# Recognizing a lysine on ARHGEF33

A lysine projects from a helix of human Rho guanine nucleotide exchange factor 33 (ARHGEF33) into a cluster of acidic and aromatic side chains on an antibody Fv. Around it lie nonpolar helical surfaces, scattered charges and a polar loop.

Target sequence: KRQTVALELLESERKYVINISLILKIKATFQGSDGKRNSKERSLFPGSLRYLVQQHLDLLHALQERVLKWPRQGVLGDLFLKLTNDENNFLDYYVAYLRDLPECISLVHVVVLKEGDEEIKSDIYTLFFHIVQRIPEYLIHLQNVLKFTEQEHPDYYLLLVCVQRLRVFISHYTLL

Starting Fv: VH: QVQLVESGGGVVQPGRSLRLSCTASGFTFSSYYMHWVRQAPAKGLEWVADISYDGRYKQYADSVKGRFTFSRDNSQDTLYLQLNSLRPEDTAVYYCARDSLYETGDDAFDIWGQGTMVTVSS VL: AIRMTQSPSSFSASTGDRVTITCRASQDIDNYVAWYQQKSGKAPKFLIYAASTLQSGVPSRFSGSGSGTDFTLTINSLQSEDFATYYCQQYYSYPYTFGQGTRVEIT

Computed backbone of the complex, before any changes:
């Protein structure tokens, strides 16, 4: 049952990473345009975006290696401890993302309305929101893994620490 | 083995059409942006077009916009480039290339095919 | 479109030489630069991304540097298999563009 929930996490991460990688391509559409649409990069998209996408990609690759070659006592907690530890700055970059996002949404609204493309505007907002929701989604996934993890399992206390870190982060920065 | 194989090149008169194909193997094709890049004889590389992993987003170089159409069939792991209203300046080797975004987080071209030659002459 | 200008266009070198190729962008493109090696009759080979990050499997004698508008590819000790044409490429914005190429020839 742990393996089934771990596979769900892997598939969820695969879909998420593929989906959010679009935002970097969309960003390239708005950068460096010849005179018609010359907006500054840092204004339309959060500055931490490239770093966050890279971190999610690194997690995906680690999950693929771990989950597809699932050992008898498969461990996931070490991956999320690495992701969320102080040296990685991952959560700090999420804080920066959340703080930048309102201004970015406002500017995208103005710029895209001038271009008249409702579909691309909707896609940008959807992608921005997916990134916001991913930390709560990780919490849910790890809680499900923990649910099927016996206390004597090597992953038990690793997952407890991860879940607590994510809970604290969410309570501090969801605000609303 | 990760591999890309182009086909469909040939010699055609100006104003005619060709359809290029690129077949992928050895990787999860539906996860990657894909590109066409061309190289005229004894010249440098020119980016032509790209297509998103799901086929929804497409970008074209100005020199081909309105004449070329990029598409993909993820069930057959195949790319298509429809070349319409061909001009002598479209003469080139056409490469398909895999975007490295899903591998590296950056939009370089990490896997290339061998190329297929398109010659447009009167 | 962002113009990428390489220099030199070509030059001759001997095995063991230190080779430096430069690439200049027509605007600030941060570090959104890749480098490729192309041998005659072959497809390009991916060497470097993000201006300075070596792709897996690329020999450590290759290095890249730069940010903003000026970028360099360095081959620290040229080997016989390194005689080829080298291209820089920007992926900062559409359309993606390449430099015109630098051909490294045997003396």
């Amino acid at each position: 049952k742990r393996q089934t929930v771990a596979l769900e996490l892997l598939e969820s991460e695969r879909k998420y990473v593929i989906n959010i990688s679009l935002i970097l391509k969309i960003k390239a559409t708005f950068q460096g345009s010849d005179g018609k649409r010359n907006s500054k990069e840092r204004s339309l998209f959060p500055g931490s975006l490239r770093y966050l996408v890279q971190q999610h990609l690194d997690l995906l690759h680690a999950l693929q290696e771990r989950v597809l070659k699932w050992p008898r006592q498969g461990v996931l907690g070490d991956l999320f401890l690495k992701l969320t530890n102080d040296e990685n700055n991952f959560l700090d970059y999420y804080v920066a993302y959340l703080r930048d996002l309102p201004e970015c949404i406002s500017l995208v609204h103005v710029v895209v309305l001038k271009e008249g493309d409702e579909e691309i505007k909707s896609d940008i907002y959807t992608l921005f929101f997916h990134i916001v929701q991913r930390i709560p989604e990780y919490l849910i996934h790890l809680q499900n893994v923990l649910k099927f993890t016996e206390q004597e399992h090597p992953d038990y206390y690793l997952l407890l620490v991860c879940v607590q870190r994510l809970r604290v982060f969410i309570s501090h920065y969801t605000l609303l | 083995q990760v591999q890309l194989v182009e086909s469909g090149g040939g010699v055609v008169q100006p104003g005619r059409s060709l359809r290029l194909s690129c077949t992928a193997s050895g990787f999860t094709f539906s996860s990657y942006y894909m590109h066409w890049v061309r190289q005229a004889p004894a010249k440098g590389l020119e980016w032509v077009a790209d297509i998103s992993y799901d086929g929804r987003y497409k970008q074209y170089a100005d020199s081909v916009k309105g004449r070329f159409t990029f598409s993909r069939d993820n069930s057959q792991d195949t790319l298509y480039l429809q070349l319409n209203s061909l001009r002598p300046e479209d003469t080139a080797v056409y490469y398909c290339a895999r975007d490295s975004l899903y591998e590296t987080g950056d939009d370089a071209f990490d896997i290339w095919g061998q190329g297929t030659m398109v010659t447009v002459s009167s | 479109a962002i113009r990428m200008t390489q220099s030199p266009s070509s030059f001759s070198a001997s095995t063991g030489d230190r080779v430096t190729i430069t690439c200049r962008a027509s605007q600030d493109i941060d570090n959104y630069v890749a480098w490729y090696q192309q041998k005659s009759g072959k497809a390009p080979k991916f060497l470097i991304y993000a201006a300075s990050t070596l792709q897996s499997g690329v020999p450590s004698r290759f290095s890249g540097s730069g940010s903003g508008t000026d970028f360099t590819l360095t081959i620290n000790s040229l080997q016989s298999e390194d005689f080829a044409t080298y291209y820089c490429q920007q992926y900062y914005s559409y359309p993606y563009t390449f430099g015109q190429g630098t051909r490294v020839e045997i003396t």

All structures and binding effects described here are computed predictions, and none has been measured. Residues are numbered sequentially along each chain, without an antibody numbering scheme.

The lysine, target Lys25, forms salt bridges with heavy-chain Asp50, Asp99 and Asp107, while heavy-chain Tyr33 and light-chain Tyr94 lie against it. Each design is made from and compared with the template, the best design so far, which is initially the starting Fv.

## The rim: target Arg50, Gln31 and Arg14

Design 1 carries heavy-chain D106Y, and predicted affinity is essentially unchanged. In CDR-H3, Asp106 forms a salt bridge with target Arg50. Tyrosine rests against that arginine instead, while light-chain Asn31 and Tyr32 lose their contacts with it. New polar contacts elsewhere may offset these losses. The mutation is not kept.

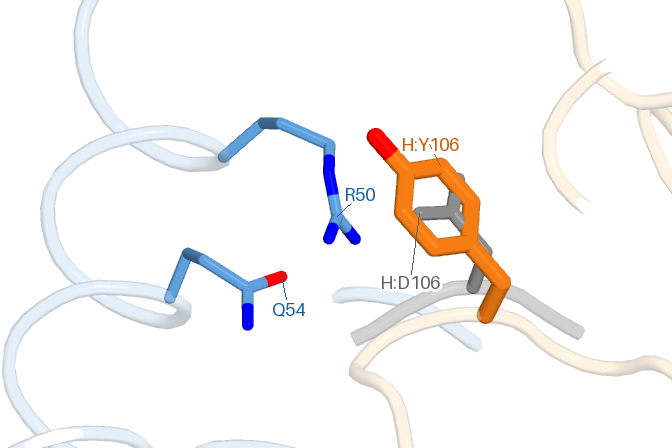
Heavy-chain D106Y near target Arg50 and Gln54, with the old side chain in gray, the new in orange and target residues in blue. In every panel, a dashed line is a polar contact in that particular model; the text counts only contacts that most of the models share.

Design 2 combines heavy-chain S31Y+Q59Y with light-chain S93D and comes out level in the prediction. Heavy-chain Tyr31 reaches target Arg14, and Tyr59 trades glutamine's hydrogen bond to target Thr29 for packing. Light-chain Asp93 bonds to the backbone of target Gly32 in place of Gln31, and neighboring Tyr94 loses its backbone hydrogen bond to target Ala28. Gains and losses may cancel, and the template stands.

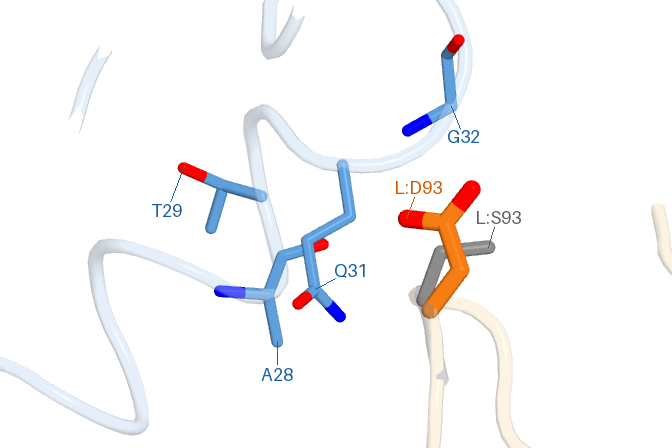
Light-chain S93D beside target Ala28, Thr29, Gln31 and Gly32.

Design 3, heavy-chain S31Y alone, is a better predicted binder. Serine at this CDR-H1 position touches target Ile18. Tyrosine keeps that contact and extends to target Arg14, packing against it and forming a hydrogen bond. A ring tipped with a hydroxyl suits arginine's long stem and polar end. This becomes the template, and its gain suggests that the other mutations in design 2 together masked a benefit.

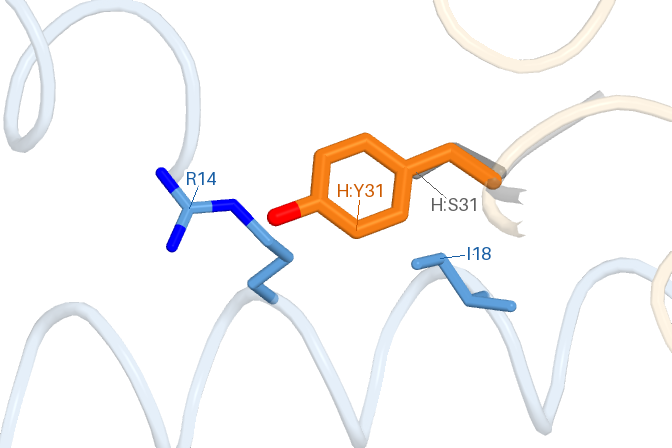
Heavy-chain S31Y with target Arg14 and Ile18.

## The helical face around target Ser21

Design 4 pairs heavy-chain L101S with light-chain Y91W, leaving predicted binding about the same. Shortening the CDR-H3 leucine removes its packing against target Ser21, whereas tryptophan in CDR-L3 settles against target Arg50, which tyrosine only grazed. One change may compensate for the other, but neither is tested alone or carried forward.

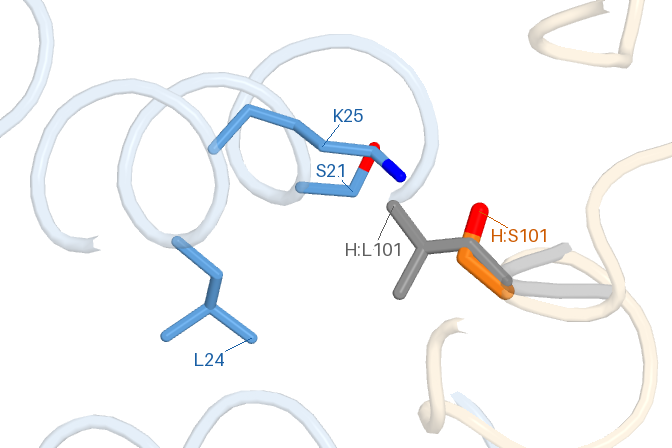
Heavy-chain L101S beside target Ser21, Leu24 and Lys25.

With heavy-chain Y33N+E103I, design 5 comes out behind in the prediction. Tyr33 in CDR-H1 covers target Leu22 and Lys25 and hydrogen-bonds to the Leu22 backbone. The smaller asparagine does neither, and the salt bridge from heavy-chain Asp99 to the lysine also disappears. Heavy-chain position 103 hardly meets the target with either side chain, so the missing ring is the likelier cause. Both mutations are dropped.

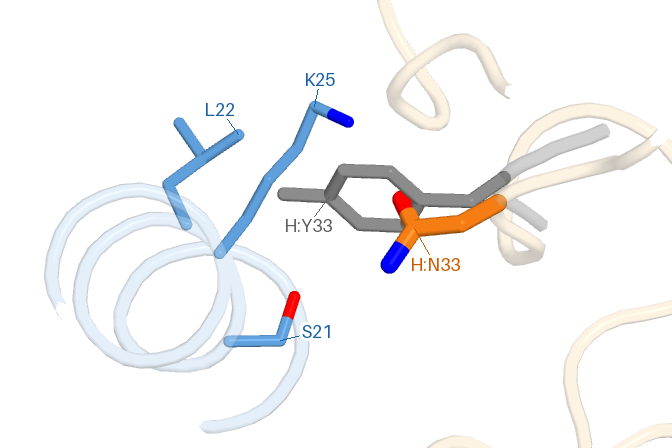
Heavy-chain Y33N with target Ser21, Leu22 and Lys25.

Design 6 introduces heavy-chain Y31S+L101F, and predicted affinity is slightly higher. Serine gives up the tyrosine's contacts with target Arg14. Phenylalanine, however, spreads beyond leucine's contact with target Ser21 to reach Val17, Leu24 and Val53, a nonpolar patch suited to a broad ring. This new template differs from the starting Fv only by L101F, so its advantage over the start belongs to that mutation.

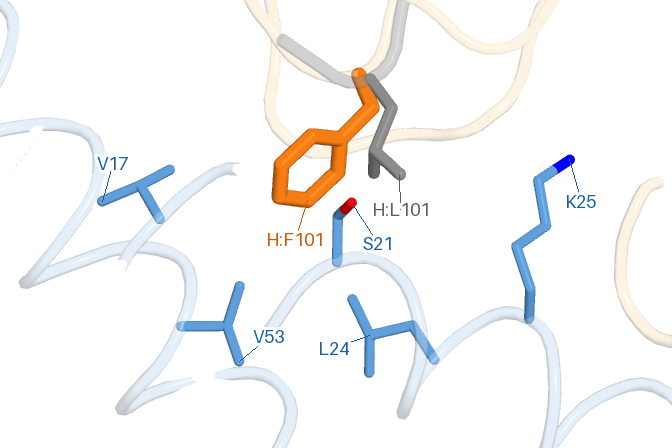
Heavy-chain L101F among target Val17, Ser21, Leu24, Lys25 and Val53.

Design 7, heavy-chain Y53W+F101L, is a poorer predicted binder. In CDR-H2, tryptophan retains Tyr53's contact with target Ile18 but loses the packing against Leu22 and the hydrogen bond to Asn19. Leucine withdraws from the nonpolar patch to target Ser21 and Lys25. Either mutation could be responsible, and neither is retained.

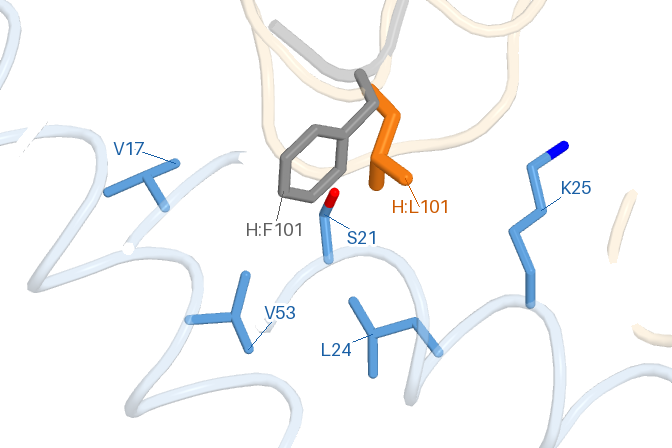
Heavy-chain F101L with target Val17, Ser21, Leu24, Lys25 and Val53.

## Target Lys25 and Thr29

In design 8, heavy-chain Q59L with light-chain Y94E is predicted to diminish binding. Tyr94 in CDR-L3 lies across target Lys25, Ala28 and Thr29. Glutamate preserves the backbone hydrogen bond to Ala28 but exchanges this packing for a salt bridge to the lysine. Heavy-chain position 59 remains marginal. Although the mutations are not separated, a lysine already surrounded by carboxylates plausibly gains less from another than from an aromatic cover. The template stays.

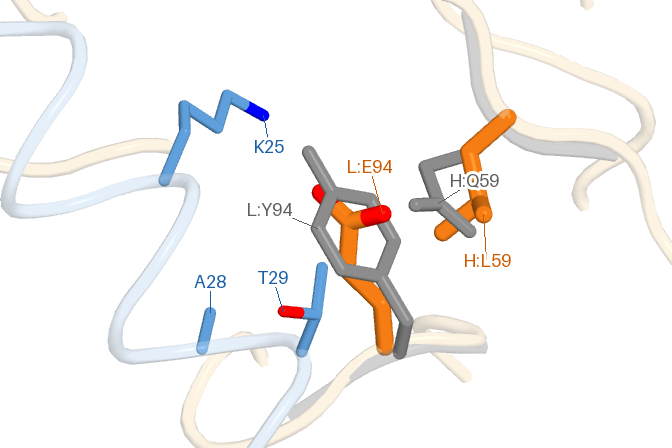
Light-chain Y94E and heavy-chain Q59L near target Lys25, Ala28 and Thr29.

Design 9 makes the single heavy-chain mutation D99E, and predicted affinity is far lower. Asp99 in CDR-H3 pairs with target Lys25. Glutamate has the same charge and an extra methylene group, which may fit poorly in this template. The modelled complex is too uncertain, however, for its contacts to explain the loss. The mutation is discarded.

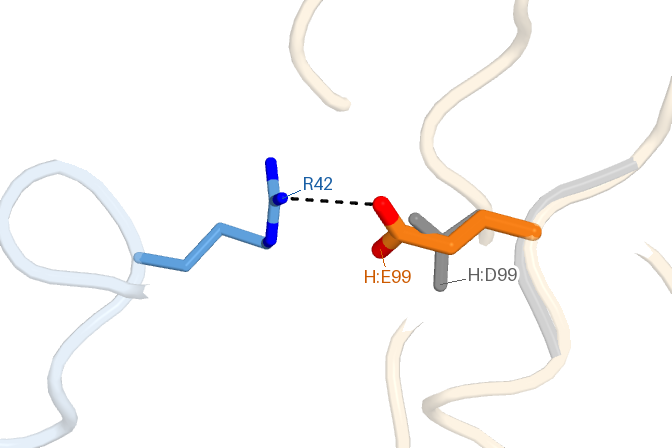
Heavy-chain D99E and target Arg42, with the old binder superimposed on the new pose.

Heavy-chain Q59Y, in design 10, has no appreciable effect on predicted binding. Glutamine and tyrosine at this CDR-H2 position both merely brush target Thr29, so the ring appears to add little. The template is unchanged.

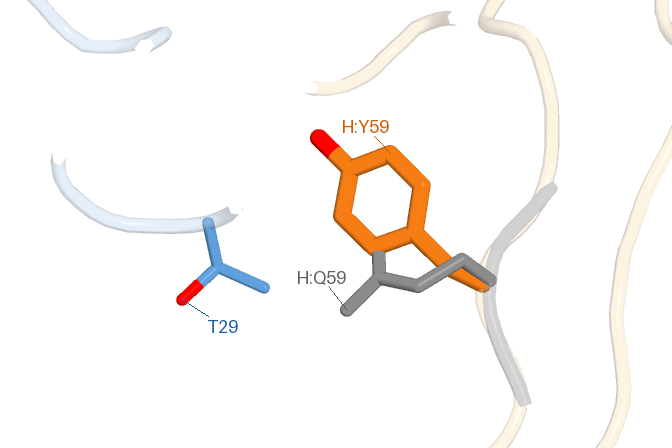
Heavy-chain Q59Y beside target Thr29.

## CDR-L1 and the heavy-chain loops

Design 11 joins heavy-chain F101L to light-chain D28G+D30S and comes out behind in the prediction. Before and after mutation, light-chain position 28 has no stable target contact and position 30 only skims target Arg50. Leucine again fails to cover target Val17, Leu24 and Val53. That is the simplest explanation, though removing the negative charges could also matter. None of these mutations is kept.

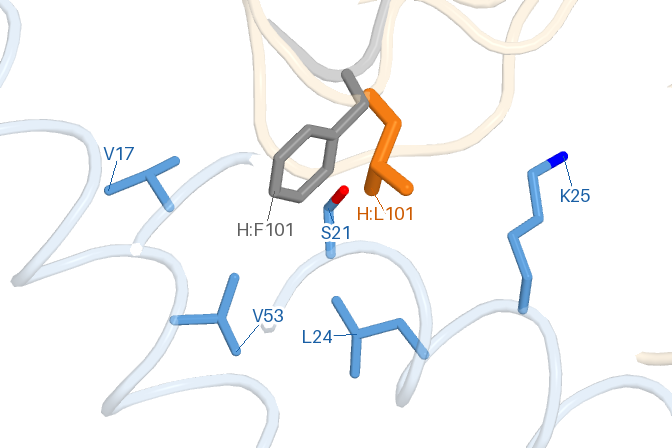
Heavy-chain F101L shown with target Val17, Ser21, Leu24, Lys25 and Val53.

In design 12, heavy-chain S31Y+Y33W with light-chain Q27E is predicted to boost binding. Heavy-chain Tyr31 regains target Arg14, while Trp33 maintains the aromatic cover over target Leu22 and Lys25 and adds a hydrogen bond to Ser21. Light-chain Glu27 stays against target Gly32 and gains hydrogen bonds to the backbone and side chain of Ser33. Only S31Y has shown a benefit alone, so the others' shares are uncertain. All three enter the template.

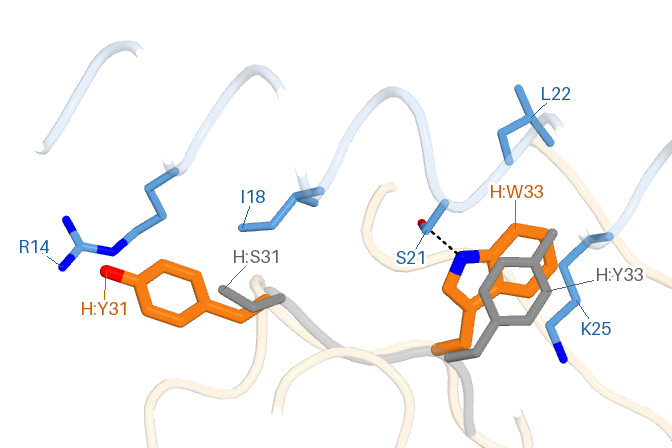
Heavy-chain S31Y+Y33W with target Arg14, Ile18, Ser21, Leu22 and Lys25.

Design 13, heavy-chain Q59Y+D99E with light-chain E27Q, is a slightly poorer predicted binder. Heavy-chain Tyr59 now leans on target Thr29, while light-chain Gln27 loses the hydrogen bonds to target Ser33. Heavy-chain Glu99 keeps the salt bridge to target Lys25, which suggests that the severe penalty in design 9 depends on the surrounding residues. The template is retained.

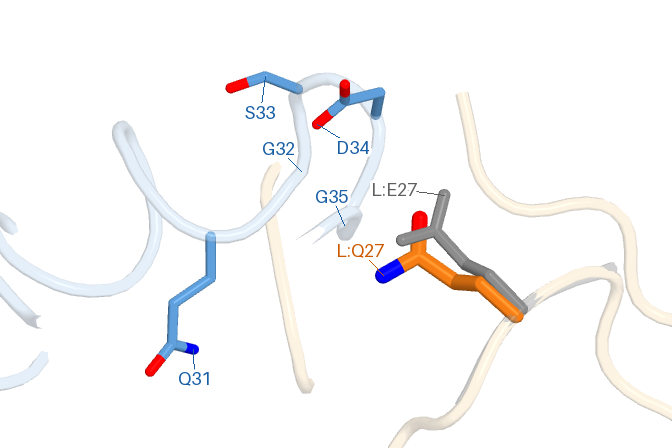
Light-chain E27Q beside the target loop from Gln31 to Gly35.

Design 14 combines heavy-chain Q59Y+T104R with light-chain E27Q, and predicted affinity holds steady. Heavy-chain Tyr59 again meets target Thr29, and Arg104, like threonine, scarcely reaches target Gln54 and Leu57. The bonds to target Ser33 vanish with no net cost, hinting that they matter little and that D99E caused the dip in design 13, though compensation is possible. These mutations are not adopted.

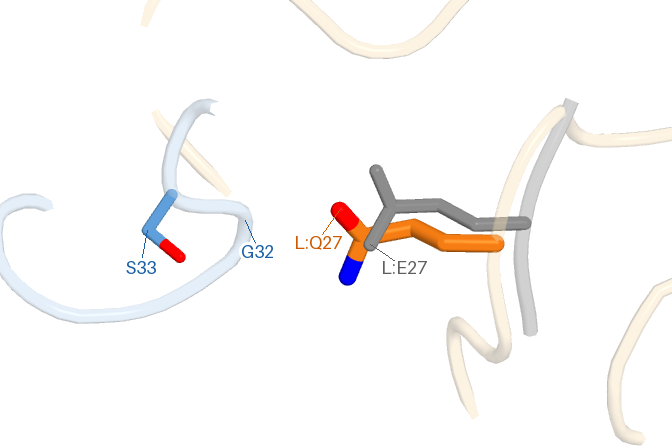
Light-chain E27Q with target Gly32 and Ser33.

## The whole interface

Design 12 is the best overall, a far better predicted binder than the starting Fv, with a confidently modelled interface. It carries heavy-chain S31Y+Y33W+L101F and light-chain Q27E.

Final Fv: VH: QVQLVESGGGVVQPGRSLRLSCTASGFTFSYYWMHWVRQAPAKGLEWVADISYDGRYKQYADSVKGRFTFSRDNSQDTLYLQLNSLRPEDTAVYYCARDSFYETGDDAFDIWGQGTMVTVSS VL: AIRMTQSPSSFSASTGDRVTITCRASEDIDNYVAWYQQKSGKAPKFLIYAASTLQSGVPSRFSGSGSGTDFTLTINSLQSEDFATYYCQQYYSYPYTFGQGTRVEIT

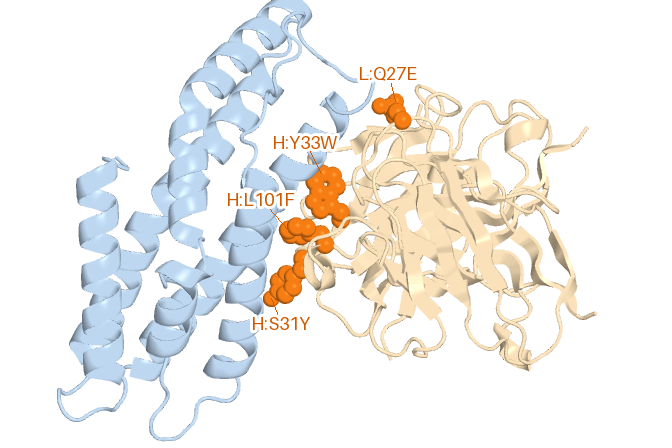
The final complex, with the target in pale blue, the binder in pale orange and side chains that differ from the start as orange spheres.

The predictions favor enclosing target Lys25 with short carboxylates, at heavy-chain positions 50, 99 and 107, and with aromatic rings, at heavy-chain 33 and light-chain 94. The best-supported gains come from rings matched to nearby surfaces: heavy-chain Phe101 on target Val17, Leu24 and Val53, and heavy-chain Tyr31 on target Arg14 and Ile18. Heavy-chain positions 59 and 106 tolerate tyrosine without benefit, and glutamate at light-chain 27 appears optional.

The predictions argue against lengthening heavy-chain Asp99 or shrinking Phe101. With less certainty, because the mutations come in combinations, they also disfavor a small polar residue at heavy-chain 33, tryptophan in place of heavy-chain Tyr53, and trading the ring of light-chain Tyr94 for another negative charge.